The starting design is an 89-residue helical minibinder with this sequence: HIDRRRQAGRERAADEAIRLLRALPDGPGVHEKLRLISRLTQIAESASDEIADALAERFRELAESFGESATDPADIALYENLRGYAEEL

Its target is the quinol monooxygenase YgiN from Actinomycetes: MSFVQVIEFDTQREEDVQRLMDEWRETTAGESTATHTTLTREHGRPGHYVTIVQFPSYEEAMRNSRLPETDEMSRRMQELCDGPPRFLDLDVIRDEDL

The predicted pose of the binder on its target:
């Protein structure tokens, strides 16, 4: 069963966050279990962001969480963000193309 | 009737949170610790005052422990997050 990780965070440094995400993607190429990622800005709430990451399963998401590159990204994200992130670990129970 | 089920569910979740908090110093890397702290804080937000107080006390204890040993910026960030969560509870 596929799995989604949602990460909510606040930052005034969006451009730096995007560069960090580019670096994560480059350094984890071929090792990361993520199949899709989306970065969003919350409409009407300046400085608040939501990233949505898709995985084939909970186990693959946990494997990605343990990668050294993911830890490094998390360290650098904490320097860019205002306060702690919020995580939602979500099992996908319905996923359709319209 | 329904209230008893919800209270029991919150108590089980809080017990699990306390168990996981006790594991933090020996636990996973930075990313997994941030995920765990986030989940525990979400559980504490719905917990009874007594359970929330116990979690806040545990967060303070862990933050002090990390602060005493922290030299890595990532560990310092975890210390500050734990302190922030304890203050909000």
């Amino acid at each position: 069963m596929s799995f989604v990780q949602v990460i909510e965070f606040d930052t005034q440094r969006e451009e730096d966050v995007q560069r960090l995400m580019d670096e994560w993607r480059e350094t984890t190429a071929g090792e990361s279990t993520a199949t899709h990622t989306t970065l969003t800005r919350e409409h009407g709430r300046p400085g608040h962001y939501v990233t949505i990451v898709q995985f084939p399963s909970y186990e693959e998401a946990m494997r990605n969480s343990r990668l050294p590159e993911t830890d490094e990204m998390s360290r650098r994200m904490q320097e860019l963000c205002d306060g702690p992130p919020r995580f939602l670990d979500l099992d996908v129970i319905r996923d359709e193309d319209l | 009737h329904i209230d008893r089920r919800r209270q029991a569910g919150r108590e089980r979740a809080a017990d699990e949170a306390i168990r996981l908090l006790r594991a933090l110093p020996d636990g996973p890397g930075v990313h997994e610790k941030l995920r765990l702290i986030s989940r525990l804080t979400q559980i504490a937000e719905s917990a009874s005052d007594e359970i929330a107080d116990a979690l806040a006390e545990r967060f303070r204890e862990l933050a002090e422990s990390f602060g005493e040993s922290a030299t890595d910026p990532a560990d310092i960030a975890l210390y500050e997050n734990l302190r922030g969560y304890a203050e909000e509870l």

All structures and binding effects described here are computed estimates that only experiments could confirm.

The binder's helix 2 supplies most of the interface. Its V30 and H31 sit against the target's helical surface around D71 and S74, while its R35, S38, Q42 and E45 follow the target strand from R86 to D89. Binder helix 4 lies against target R75, Q78 and P84. Each variant swaps binder residues in the working design, the best so far, and is judged against it.

Problem: Binder H31 hydrogen-bonds to target D71 and S74, R35 forms a salt bridge with target D89, and Q42 hydrogen-bonds to target R86 and F87. What do H31→Y, R35→L and Q42→E do together?

Solution: Predicted binding is weaker, and the swaps are dropped. No reliable pose emerges. Leucine cannot keep the salt bridge, which may contribute, but any of the swaps could be responsible.

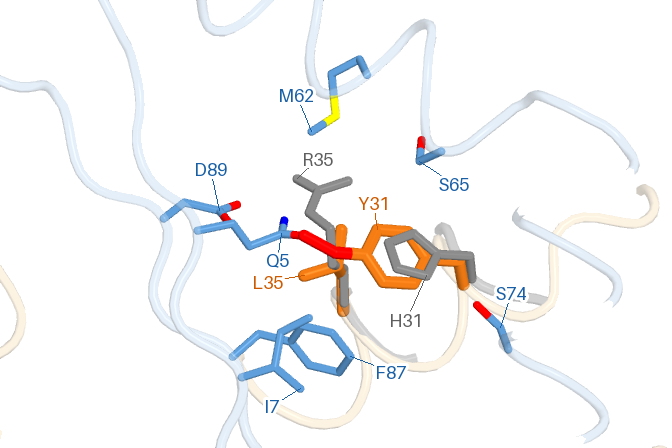
H31→Y and R35→L near target S74, F87 and D89, with old side chains gray, new ones orange and target residues blue. In every panel, a dashed line is a polar contact in that particular model; a bond that most other predictions lack is treated as absent in the text.

Problem: Binder H31 also rests against target S65, T70 and F87. How does H31→F fare?

Solution: It is predicted to be harmless but no improvement, so histidine stays. Phenylalanine reaches target Q5 and I7 while giving up the hydrogen bond to S74. Extra packing plausibly offsets the lost polar contact.

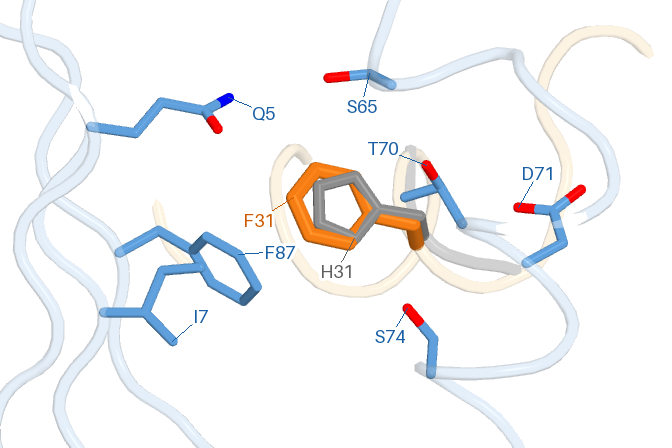
H31→F among target Q5, I7, S74 and F87.

Problem: Binder V30 touches target S74 and R75 and makes a backbone hydrogen bond to D71. What follows from V30→F?

Solution: This variant outperforms the start in silico and becomes the working design. The hydrogen bond goes, but the ring spans target S74, R75 and Q78. Covering more of this helix probably explains the gain.

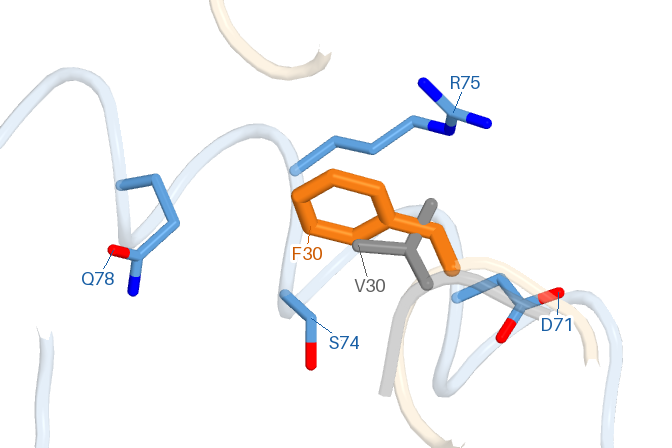
V30→F beside target D71, S74, R75 and Q78.

Problem: Binder R35 lies against target M62 and F87 while pairing with D89. What is the effect of R35→F?

Solution: The swap is expected to hurt, and arginine stays. The pose is uncertain, but a ring cannot pair with aspartate, suggesting that nonpolar bulk alone is insufficient here.

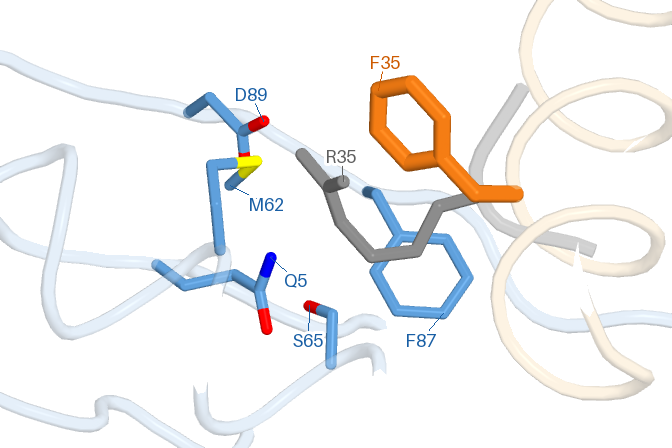
R35→F near target M62, F87 and D89.

Problem: Binder F30 covers target S74, R75 and Q78, and binder E32 touches target R66. What happens with F30→E and E32→L?

Solution: Predicted binding is about the same, and neither is kept. Binder E30 touches target D71, binder G29 and E30 make backbone hydrogen bonds to it, and L32 only grazes the target. These bonds may compensate for the missing ring.

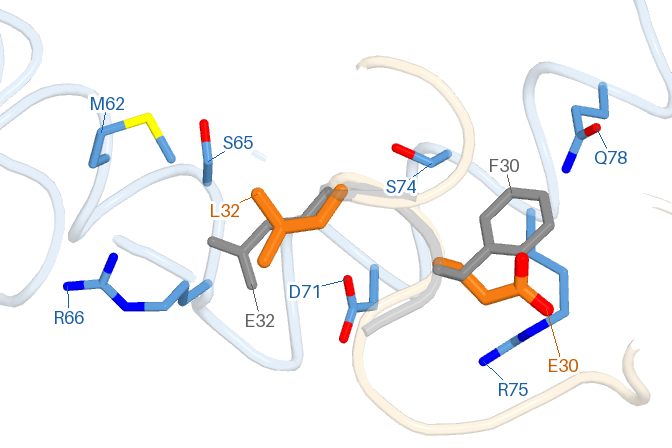
F30→E and E32→L with target R66, D71, R75 and Q78.

Problem: Binder F30 lies on the target helix around R75, and R35 pairs with target D89. How do F30→A and R35→V compare?

Solution: The pair is predicted to be harmful and is discarded. The binder cannot be placed reliably. Both side chains shrink, so lost packing, lost charge or both could be the cause.

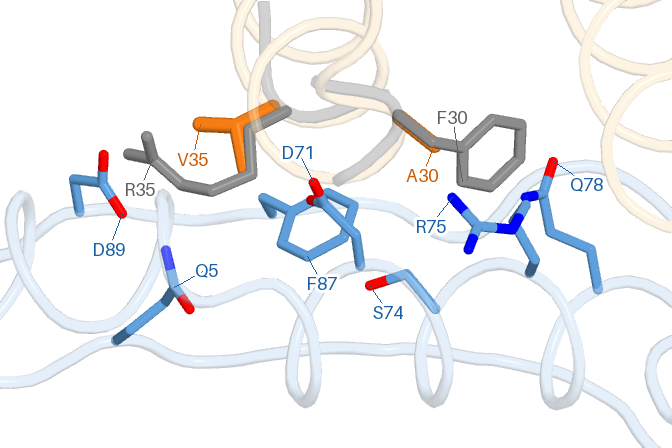
F30→A and R35→V near target R75, Q78, F87 and D89.

Problem: Binder L34 contacts target Q78, P85 and F87, and binder N81 meets target P84. What comes of L34→Y with N81→W?

Solution: They are predicted to be tolerated, leaving the working design unchanged. Y34 adds a hydrogen bond to target Q78 and contact with P84, which binder W81 also touches. There seems to be room for larger rings, without net benefit.

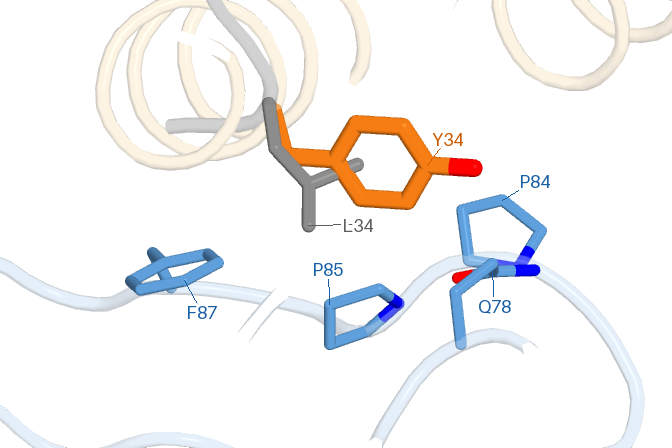
L34→Y beside target Q78, P84, P85 and F87.

Problem: Binder E32 touches target R66, S38 hydrogen-bonds to the backbone of target F87, and D75 pairs with target R75. What do E32→H, S38→R and D75→A do?

Solution: Predicted binding is far weaker, and all are dropped. With no dependable pose, the cause is open. Arginine may crowd the target strand where serine fits closely, and alanine cannot form a salt bridge.

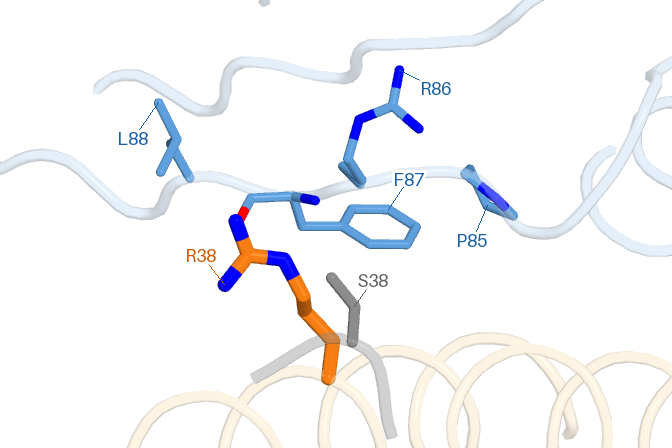
S38→R beside target P85, R86, F87 and L88.

Problem: Binder D75 forms a salt bridge with target R75. How does D75→E fare?

Solution: It is predicted to be harmless, with no gain, and is not adopted. Glutamate makes the same bridge, so either side-chain length apparently serves.

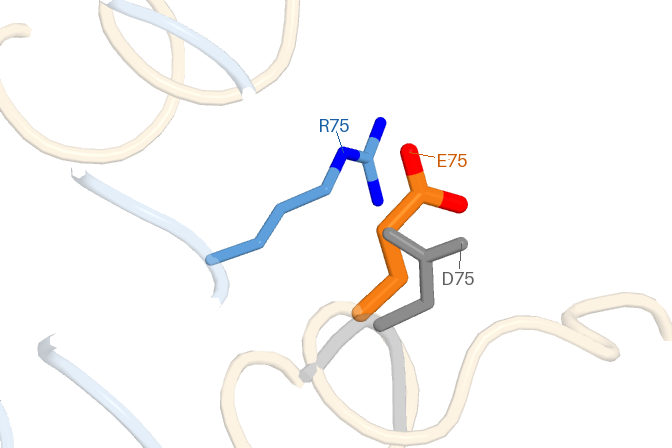
D75→E with target R75.

Problem: Binder F30 rests on target S74, R75 and Q78. What does F30→N do?

Solution: It underperforms in silico, so phenylalanine stays. No trustworthy pose results. The small amide probably loses the ring's packing without the compensation seen in the glutamate variant.

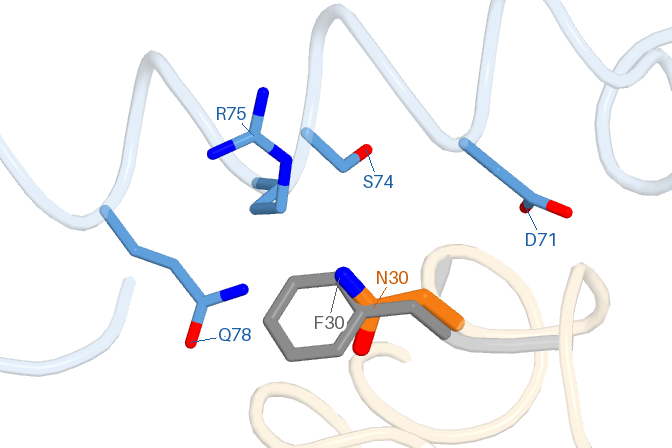
F30→N near target S74, R75 and Q78.

Problem: Binder Q42 touches target R86 and hydrogen-bonds to the F87 backbone, while binder A74 and D75 contact target R75. What follows from Q42→N, A74→V and D75→E?

Solution: The set is predicted to be advantageous and joins the working design. N42 keeps the backbone bond and adds one to target R86, V74 still touches target R75, and E75 has no stable contact. Binder Y85 now hydrogen-bonds to the backbone of target P85, and binder E88 engages target P84 and R86. A better fit along the strand may explain the gain, though no single swap can be credited.

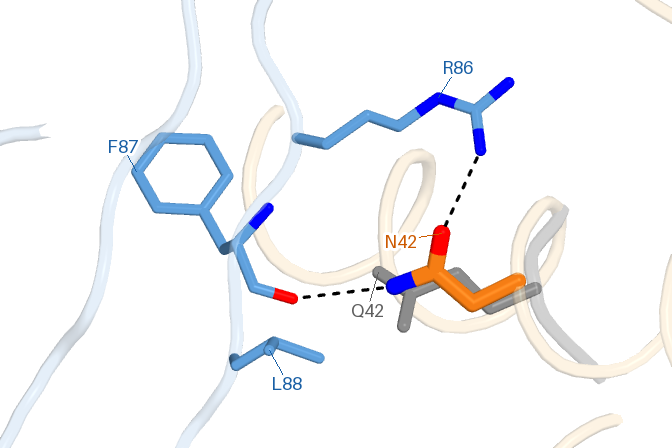
Q42→N beside target R86, F87 and L88.

Problem: Binder T41 only brushes target R86, while binder E88 pairs with that arginine and touches target P84. What is the effect of T41→I and E88→T?

Solution: Predicted binding is stronger, and both carry forward. I41 lies against target R86, while binder T88 and Y85 disengage. Binder D72 and E75 form salt bridges with target R75, and V74 reaches target E79. The benefit could come from the new packing or from helix 4 settling differently.

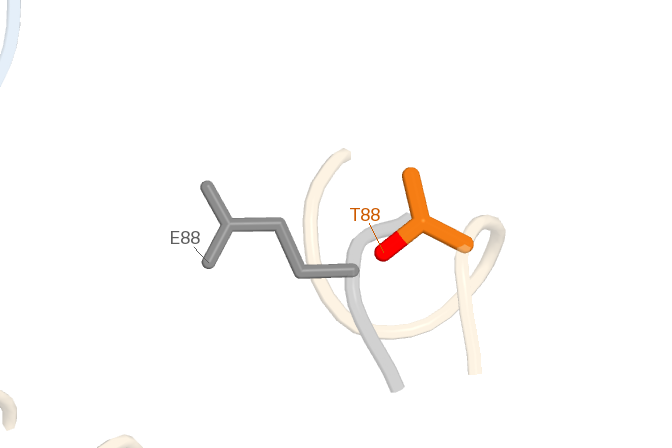
E88→T, with the old binder laid onto the new pose and no target residue close enough to draw.

Problem: Binder N81 sits against target P84. What happens with N81→L?

Solution: The swap is predicted to be damaging and is rejected. Leucine still touches the proline, but binder L78 loses it, and binder V74 loses target E79. Leucine's shape may disturb the seating of helix 4, although size alone is an unlikely cause, since a tryptophan variant is tolerated.

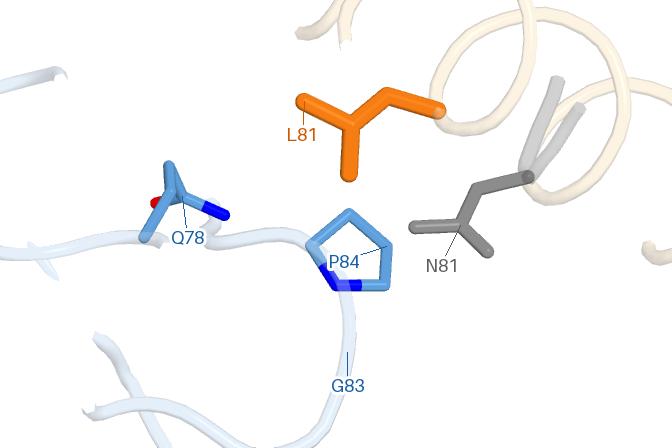
N81→L near target Q78, G83 and P84.

Problem: Binder E32 now skims target S65 and R66, and binder L82 has no lasting target contact. How do E32→A and L82→I fare?

Solution: Predicted binding is essentially unchanged, and neither is kept. Neither new residue holds on to the target, and binder R35 loses contact with target M62. Both swapped positions appear peripheral.

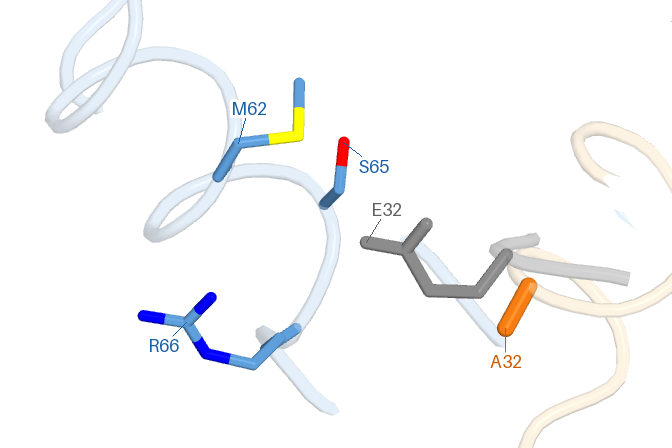
E32→A near target M62, S65 and R66.

Problem: Binder H31 hydrogen-bonds to target D71 and S74, binder R39 has no stable partner, and N81 touches target P84. What do H31→F, R39→L and N81→S do?

Solution: Together they are expected to hurt, and the working design stands. F31 reaches target Q5 and I7, and L39 touches target D89. However, binder S81 and L78 both lose target P84, and I41 loses target R86. Those losses may outweigh the gains.

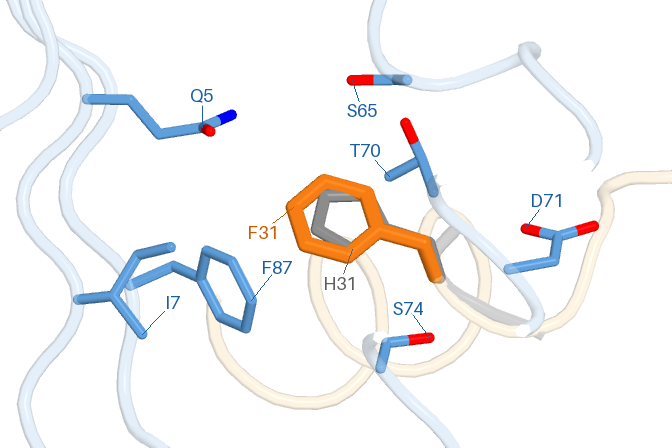
H31→F among target Q5, I7, S65 and F87.

Problem: Binder H31 and L34 both contact target F87, L34 also meets target Q78 and P85, and binder L78 touches target P84. What comes of H31→K, L34→M and L78→W?

Solution: The variant underperforms by a wide margin in silico and is discarded. K31 hydrogen-bonds to target Q5 instead of S74, M34 trades target Q78 for S74, and W78 touches target Q78 and P84. These contacts do not readily explain the large drop, though partly burying lysine's charge could be costly.

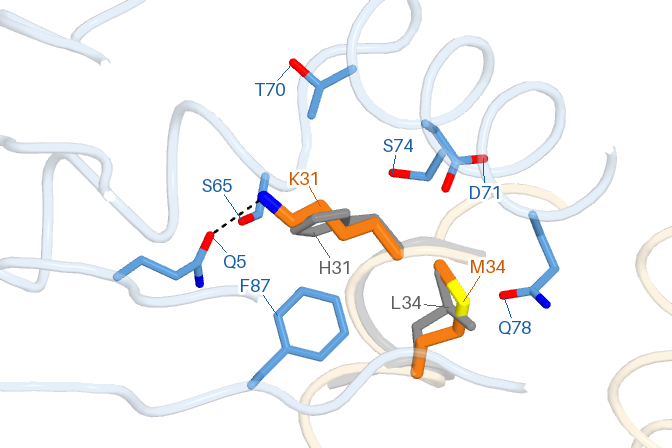
H31→K and L34→M with target Q5, S74, Q78 and F87.

Problem: Binder H31 sits among target S65, T70, S74 and F87, while binder R39 and E87 lack persistent target contacts. What follows from H31→F, R39→L and E87→D?

Solution: The combination is predicted to be helpful and becomes the working design. F31 again reaches target Q5 and I7, L39 lies on target F87 and D89, and binder D87 makes no stable contact. Added nonpolar packing is a plausible reason. The contrast with the earlier H31→F and R39→L variant suggests that keeping N81 matters, though E87→D may also contribute.

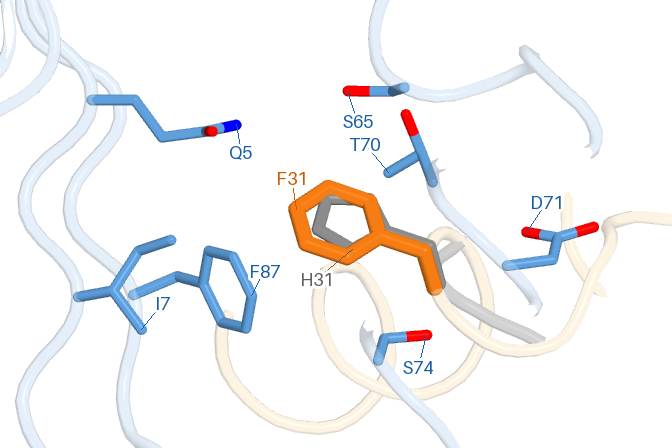
H31→F among target Q5, I7, T70 and F87.

Problem: Binder E32 now hydrogen-bonds to target S65, R35 pairs with target D89, and E45 pairs with target R86. How do E32→P, R35→K and E45→G fare?

Solution: They are predicted to be severely damaging and are dropped. K35 keeps its salt bridge but loses target M62, G45 loses target R86, and P32 just grazes target D71. Binder F31 also withdraws from target Q5 and I7. Proline and glycine both tend to destabilize helices, which may compound these losses.

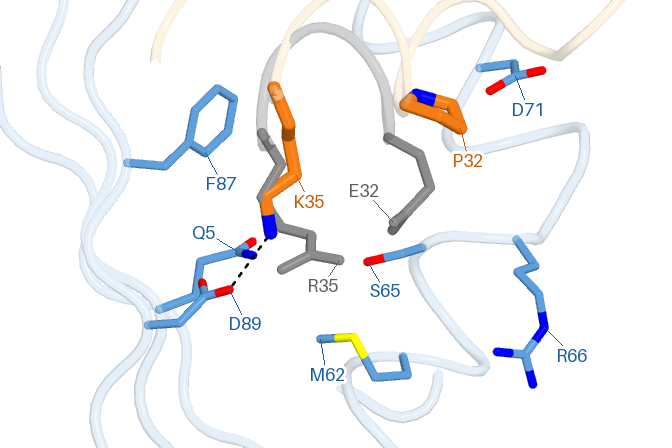
R35→K and E32→P near target M62, S65, F87 and D89.

Problem: Binder L78 and N81 both rest on target P84. What is the effect of L78→T and N81→S?

Solution: Predicted binding is weaker, so neither is adopted. Both shorter side chains make only glancing contact with the proline, and binder L34 loses target F87. They are probably too small to cover this loop.

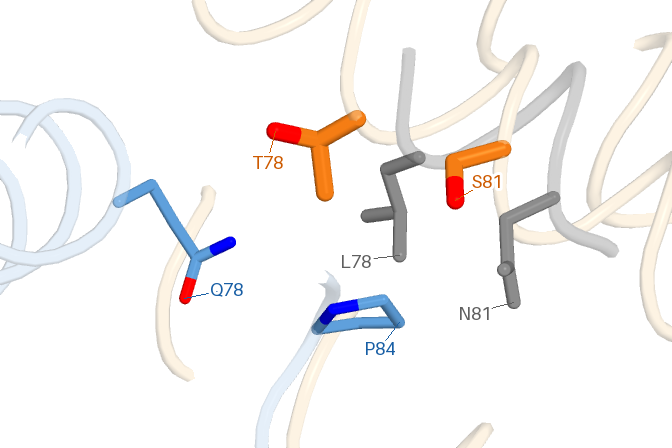
L78→T and N81→S near target Q78 and P84.

The best design overall carries V30→F, H31→F, R39→L, T41→I, Q42→N, A74→V, D75→E, E87→D and E88→T. It far outperforms the start in silico, and its interface is modelled with confidence.

Its sequence is: HIDRRRQAGRERAADEAIRLLRALPDGPGFFEKLRLISLLINIAESASDEIADALAERFRELAESFGESATDPVEIALYENLRGYADTL

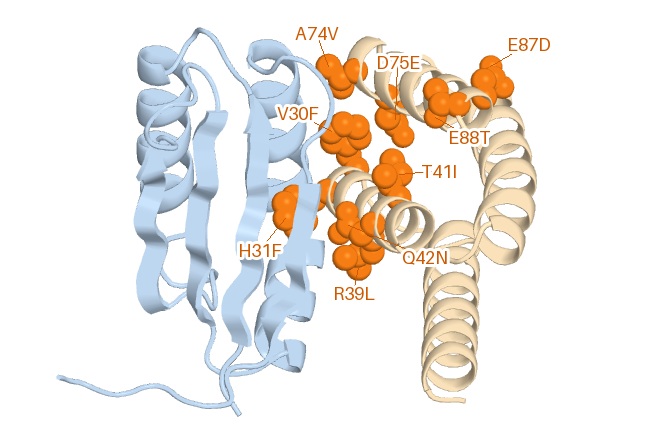
The final complex, with the target pale blue, the binder pale orange and side chains that differ from the start as orange spheres.

Against this target, the predictions favor a binder whose helix 2 combines nonpolar packing with well-placed polar groups. Binder F30 covers the target helix at S74, R75 and Q78, although a variant with glutamate there does about as well. Binder F31, L34 and L39 gather around target F87, with the gain from F31 appearing only in combination. Along the target strand, the favored arrangement is a small S38 and an amide at binder position 42 hydrogen-bonding to the F87 backbone, flanked by binder R35 pairing with target D89 and binder E45 with target R86.

In support, the predictions favor acidic binder residues at 72 and 75 facing target R75, valine at 74, and L78 and N81 against target P84. They disfavor asparagine at binder position 30, phenylalanine at 35 and leucine at 81. Less certainly, because the evidence comes from combined swaps, they also argue against other replacements of R35, lysine at 31, a bulky residue at 38, short side chains at 78 and 81, and proline or glycine within helix 2.